Biochemist: The target is a ferritin-like domain-containing protein from Porphyromonas, possibly just one domain of it, and the binder is an 84-residue minibinder.

Target: MPTEFGSVADVFTKVYEHECLVTSKIEEMVGIASQERDMASQDFFWKYIREQVEEEDTASSIIDRIKLSREQSLIFLDEELAKV

Starting binder: NEEELEKILKGAKDLEEDLKLLEEILEESEKFVEYLKKTLEELKENGFSEKIIELIRNKINRIEGMMKRIEKIEEIIERILEEQ

Structure prediction before any mutation:
Amino acid sequence: MPTEFGSVADVFTKVYEHECLVTSKIEEMVGIASQERDMASQDFFWKYIREQVEEEDTASSIIDRIKLSREQSLIFLDEELAKV
Amino acid sequence: NEEELEKILKGAKDLEEDLKLLEEILEESEKFVEYLKKTLEELKENGFSEKIIELIRNKINRIEGMMKRIEKIEEIIERILEEQ
Repeated sequence: MPTEFGSVADVFTKVYEHECLVTSKIEEMVGIASQERDMASQDFFWKYIREQVEEEDTASSIIDRIKLSREQSLIFLDEELAKV
Repeated sequence: NEEELEKILKGAKDLEEDLKLLEEILEESEKFVEYLKKTLEELKENGFSEKIIELIRNKINRIEGMMKRIEKIEEIIERILEEQ
């Protein structure tokens, strides 16, 4: 079985990048609400930003654990991902 | 809730820019979900662990859930703009 750890890490790197892109668009909407002093819209969009930060952190953690497993063995990957 | 969200959005001053940003998120997310679904099938064919498969499947589900919420927000915005 070929080692696919590079490609799996690349997948979750792309997940991280996707989440950051979504976050940046939501931050633009918060900026619009802030310029207009629309506090209700700001509060609404900040909820989505907090959710995005969690998704970014999860993707980053998965990437780190995959890279650690490449230095150890394939047997440990499932154990590391269970910690996510 | 939809009624509370509609009250918030009726107070917002730049709904056309918000709609544009939301559409950009949806377009990017649709492309990314397609990428993840193709990747998921490739990983299954190559015998990757069930944990990796589950993490990717869960990410697809969360992105699709976010897309549905964004589509609802867009529907509300479009209704408000049409009434103007």

What is the site like?

Structural biologist: It is a long, mostly helical surface that mixes hydrophobic and charged side chains. All the structures and changes in binding we discuss are predictions, not measurements. Each step mutates the parent sequence, meaning the best binder so far, and only improvements are carried forward.

Biochemist: What does F32->S do to the binder?

Structural biologist: Predicted affinity falls sharply. F32, in the binder's second helix, rests against target K14, V15 and H18. With serine there is no reliable placement of the binder, which suggests that the large nonpolar ring helps anchor it.

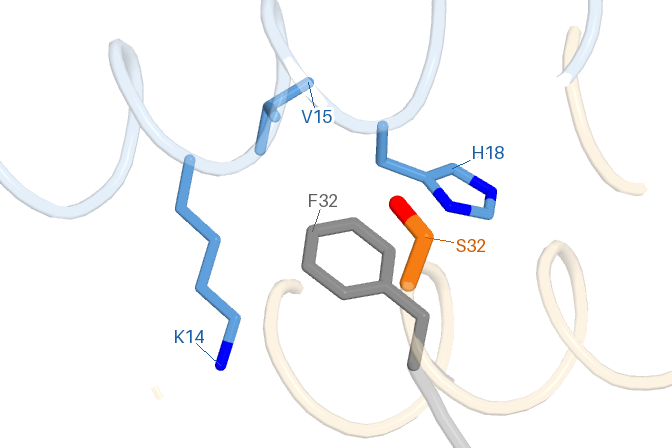
F32->S near target K14, V15 and H18, with the old side chain gray, the new one orange and target residues blue. Here and below, any dashes link polar atoms that lie close in one sampled model; the discussion ignores those that don't recur across predictions.

Biochemist: And K59->E, in the third helix?

Structural biologist: It is predicted to bind much more weakly. The lysine lies against target V15 and forms salt bridges with target E19 and E55. Glutamate keeps the V15 contact but loses the bridges and sits near E19, probably replacing attraction with repulsion.

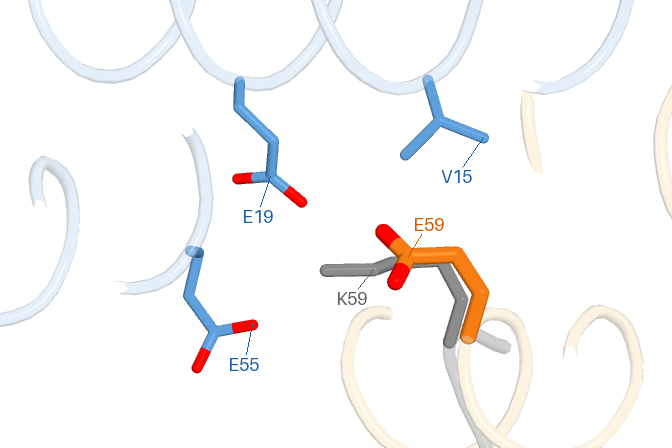
K59->E with target V15, E19 and E55.

Biochemist: How does F32->Q fare?

Structural biologist: It scores far below the parent sequence. Glutamine reaches target H18 but no longer K14 or V15. Elsewhere, binder L36 and F48 pick up target V15 and T3, while binder R62 loses its packing against target E55. A flexible polar chain seems a poor substitute for the ring.

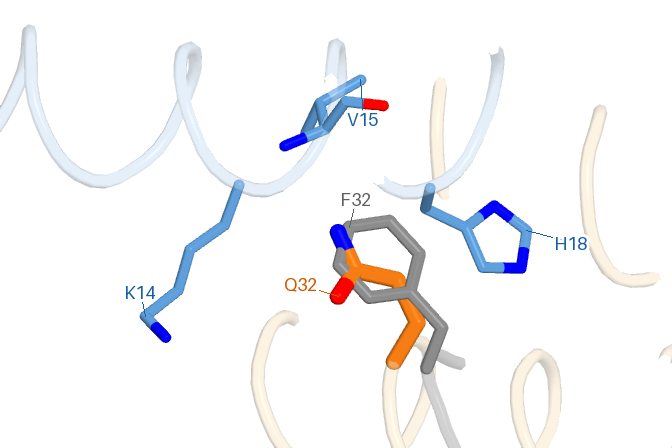
F32->Q beside target K14, V15 and H18.

Biochemist: What about F32->W?

Structural biologist: That is a far poorer predicted binder, and its position on the target is uncertain. Tryptophan is aromatic but bulkier than phenylalanine, so fitting against target K14, V15 and H18 may depend on shape as well as chemistry.

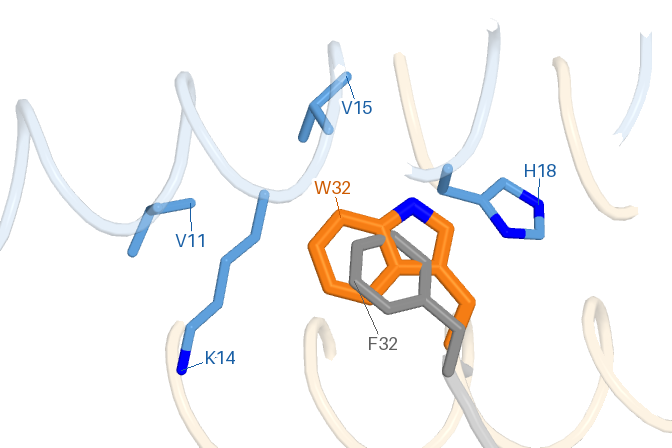
F32->W among target V11, K14, V15 and H18.

Biochemist: What happens with N46->K?

Structural biologist: It is predicted to be tolerated, with essentially no change, so the parent sequence stays. At this end of the second helix, neither side chain makes a lasting contact with the target, so the added charge presumably has little to act on.

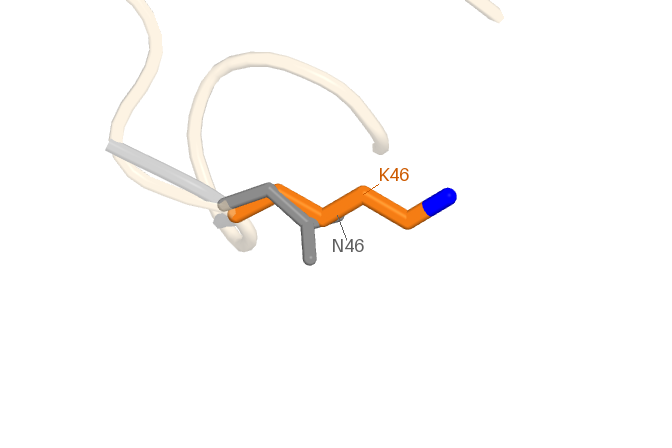
N46->K, with no target residue close enough to be drawn.

Biochemist: And R69->L?

Structural biologist: The mutation is predicted to be very damaging. The arginine, in the third helix, pairs with target E51, whereas leucine lies against target Y48. That hydrophobic contact apparently cannot repay the lost salt bridge.

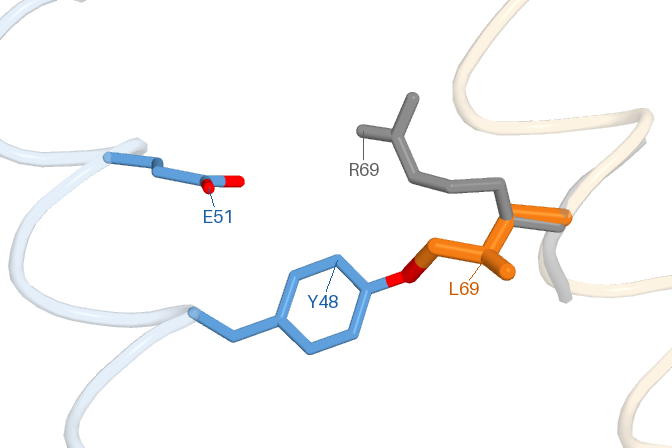
R69->L with target Y48 and E51.

Biochemist: What does F32->H give?

Structural biologist: Predicted affinity drops steeply, and no dependable binding arrangement emerges. Histidine offers a smaller, more polar ring to target K14, V15 and H18. Taken with serine, glutamine and tryptophan, this suggests that the spot needs both the size and the hydrophobicity of phenylalanine.

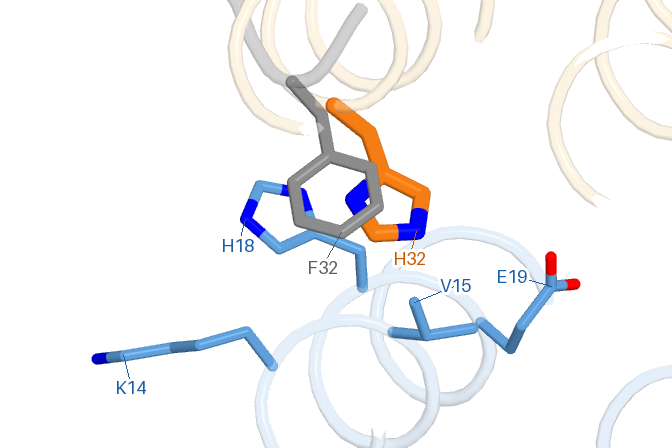
F32->H near target K14, V15, H18 and E19.

Biochemist: How about L21->F, in the second helix?

Structural biologist: It scores well below the parent sequence. Both side chains sit against target E28 and M29, so the contacts don't explain the loss. The rigid ring may simply fit less well.

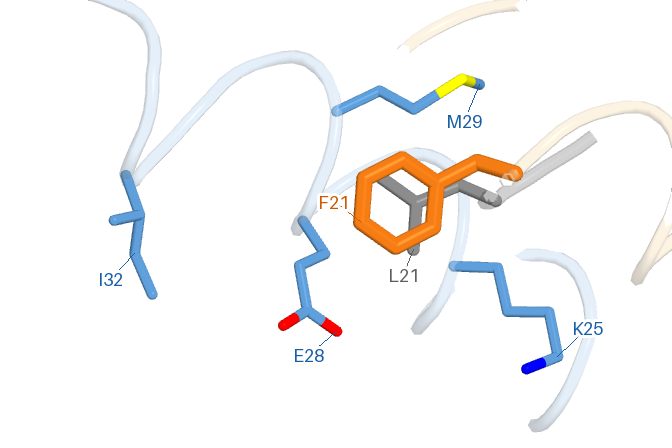
L21->F beside target K25, E28, M29 and I32.

Biochemist: And next door, L22->E?

Structural biologist: That is predicted to bind more weakly. Glutamate still touches target M29, as leucine does, but a charge is probably a poorer partner for methionine. New contacts elsewhere, from binder T39 and L43 to target P2 and from binder F48 to target T3, don't appear to compensate.

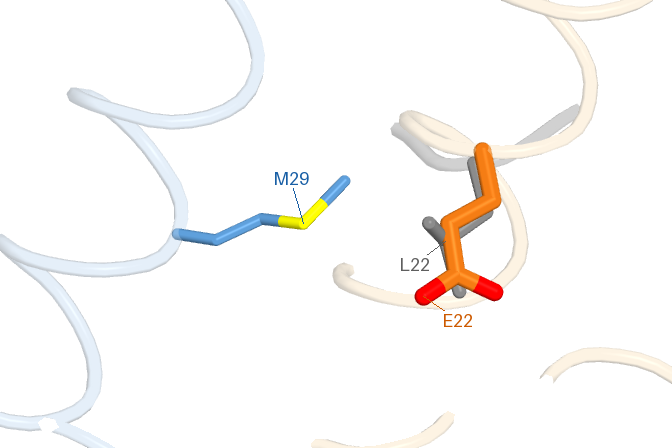
L22->E with target M29.

Biochemist: What comes of I25->V?

Structural biologist: It is a much poorer predicted binder. The isoleucine extends from the second helix to target V22 and K25, and with valine the binder has no convincing placement. Removing just one carbon may be enough to loosen the packing.

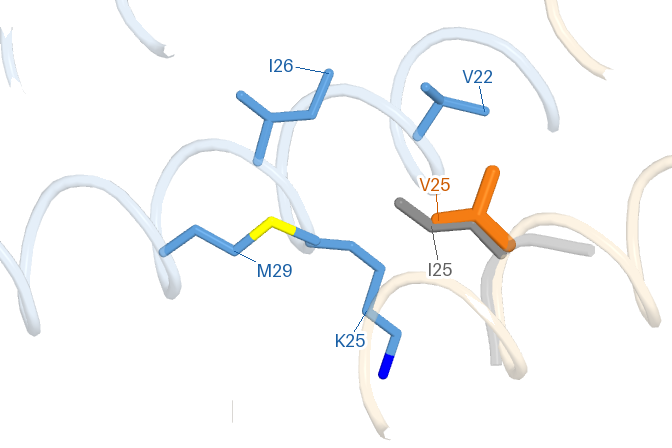
I25->V among target V22, K25, I26 and M29.

Biochemist: What about Y35->F, further along that helix?

Structural biologist: Predicted affinity falls a long way. Either ring lies against target K14. The hydroxyl is the only chemical difference, so it seems to matter, but the contacts don't reveal why.

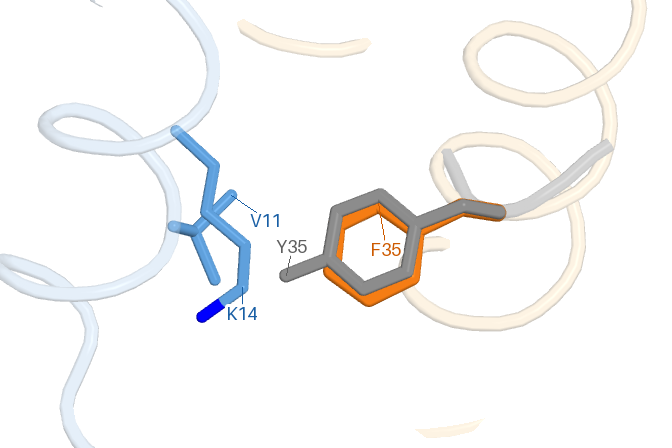
Y35->F near target V11 and K14.

Biochemist: And L36->A?

Structural biologist: It is predicted to be severely damaging. The leucine only grazes target V11 and V15, yet with alanine the model cannot place the binder with confidence. Perhaps leucine supports the binder's own helix packing, since so light a contact hardly explains the loss.

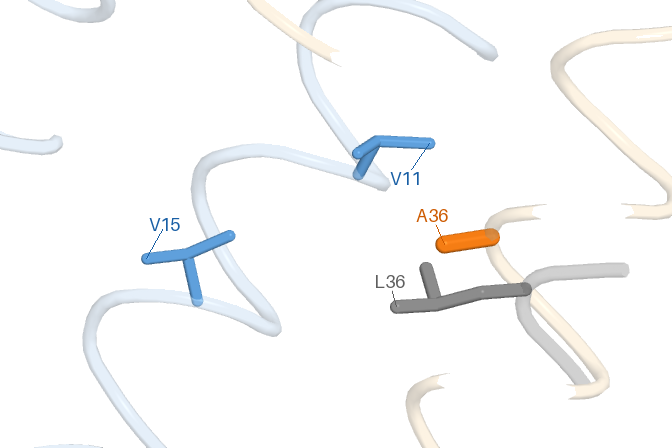
L36->A beside target V11 and V15.

Biochemist: How does F48->Y fare?

Structural biologist: It is predicted to bind more tightly and joins the parent sequence. In the loop between the second and third helices, phenylalanine touches target E4 and V8, while tyrosine keeps only V8. The hydroxyl might suit a partly exposed position, but no new contact accounts for the gain.

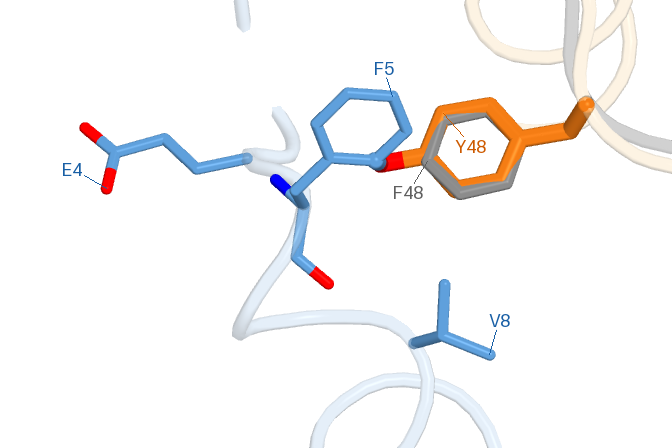
F48->Y with target E4, F5 and V8.

Biochemist: What does I73->V do?

Structural biologist: It scores about level with the parent sequence and isn't kept. Isoleucine, in the third helix, rests on target F44 and Y48, which the shorter valine only brushes. Close packing here seems to contribute little.

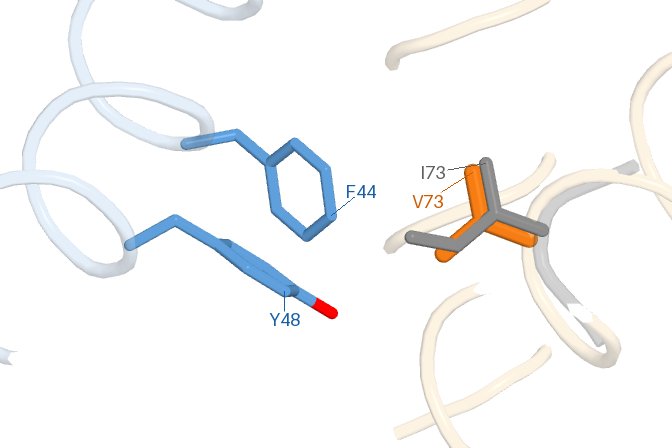
I73->V near target F44 and Y48.

Biochemist: And K13->E, in the loop after the first helix?

Structural biologist: That is predicted to bind far more weakly. Lysine lies against target E36, so glutamate brings like charges together, and the binder shifts, plausibly through repulsion. Binder D18 gains a salt bridge to target R37, binder S29 hydrogen-bonds to target H18, and binder M66 moves from target Y48 to V22. None of this appears to offset the cost.

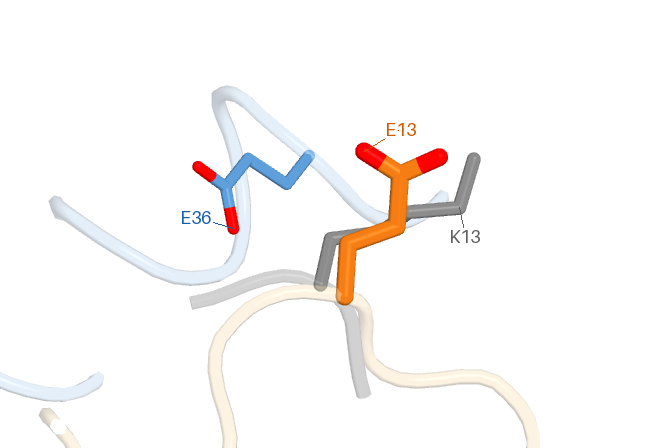
K13->E with target E36.

Biochemist: What happens with I70->F?

Structural biologist: Predicted affinity rises, and the mutation is carried forward. Isoleucine at this third-helix position has no persistent target contact, whereas phenylalanine reaches target I26 and Y48. The larger ring probably fills unused hydrophobic space.

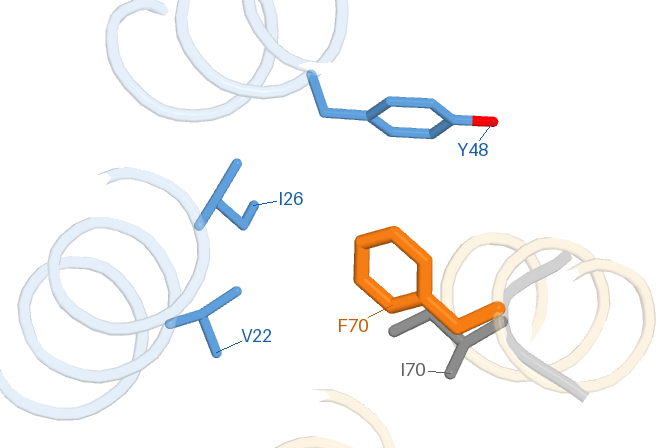
I70->F among target V22, I26 and Y48.

Biochemist: How about I52->V?

Structural biologist: Predicted affinity is about unchanged, so isoleucine stays. Early in the third helix, both residues touch target V8, and the smaller one seems sufficient for that contact.

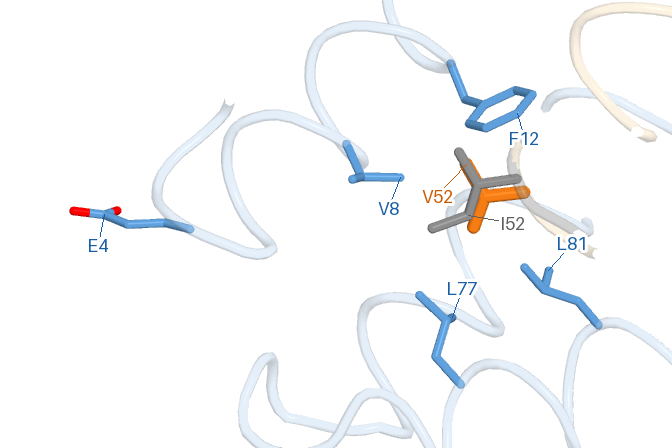
I52->V near target E4, V8, F12, L77 and L81.

Biochemist: And D14->H?

Structural biologist: It is predicted to be advantageous and is kept. In the current parent sequence, this loop aspartate touches only target I32. Histidine lies against target I32, A33, E36 and D38 and hydrogen-bonds to D38. Removing a negative charge beside acidic residues probably helps too. Meanwhile, binder D18 trades target M29 for F45, binder K13 leaves target E36, and binder E17 no longer sits near the like charge of target E28, so the benefit may extend beyond the histidine.

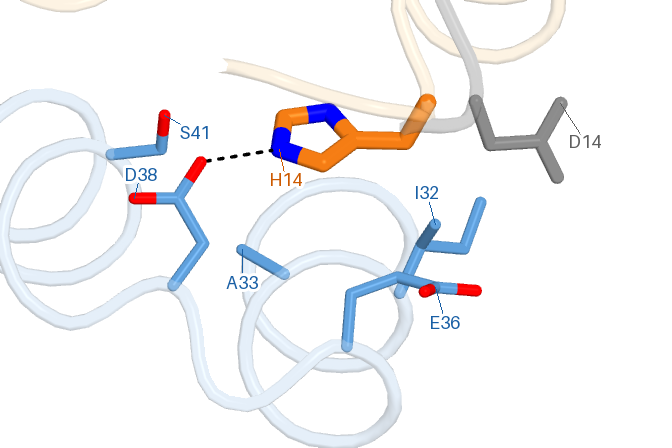
D14->H with target I32, A33, E36, D38 and S41.

Biochemist: Which design comes out best overall?

Structural biologist: The one with F48->Y + I70->F + D14->H. It is predicted to bind far more tightly than the starting design, with a confidently modelled interface.

Final binder: NEEELEKILKGAKHLEEDLKLLEEILEESEKFVEYLKKTLEELKENGYSEKIIELIRNKINRIEGMMKRFEKIEEIIERILEEQ

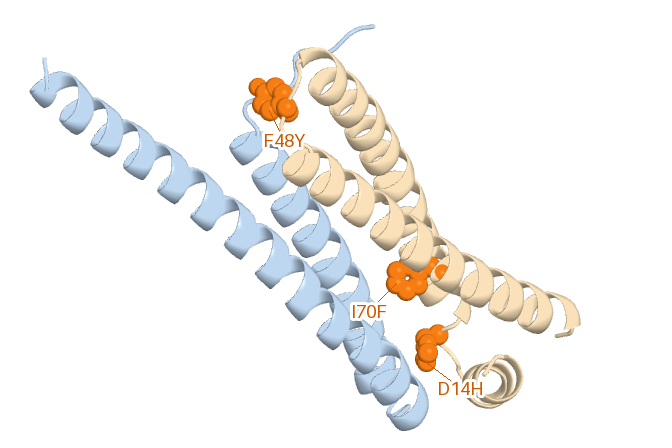
The whole final complex, with the target pale blue, the binder pale orange and side chains that differ from the start as orange spheres.

Biochemist: So what does this target want from a binder?

Structural biologist: The predictions favor closely fitted hydrophobic side chains along the binder's second helix: F32 against target K14, V15 and H18, I25 against target V22 and K25, and leucines 21 and 22 against target M29. They also favor keeping binder Y35 and L36, though the reasons are less clear.

Acidic patches appear to want positive partners, with binder K59 at target E19 and E55, and binder R69 at target E51. The models also prefer binder H14 by target D38, binder F70 against target I26 and Y48, and tyrosine at binder position 48, beside target V8.

Binder position 46 accepts lysine, and 52 and 73 accept valine, without predicted gain. The changes to avoid are glutamate at binder positions 13, 22 or 59, trading the R69 salt bridge for hydrophobic contact, enlarging L21, trimming I25 or L36, removing the Y35 hydroxyl, and replacing F32 with anything smaller, more polar or bulkier.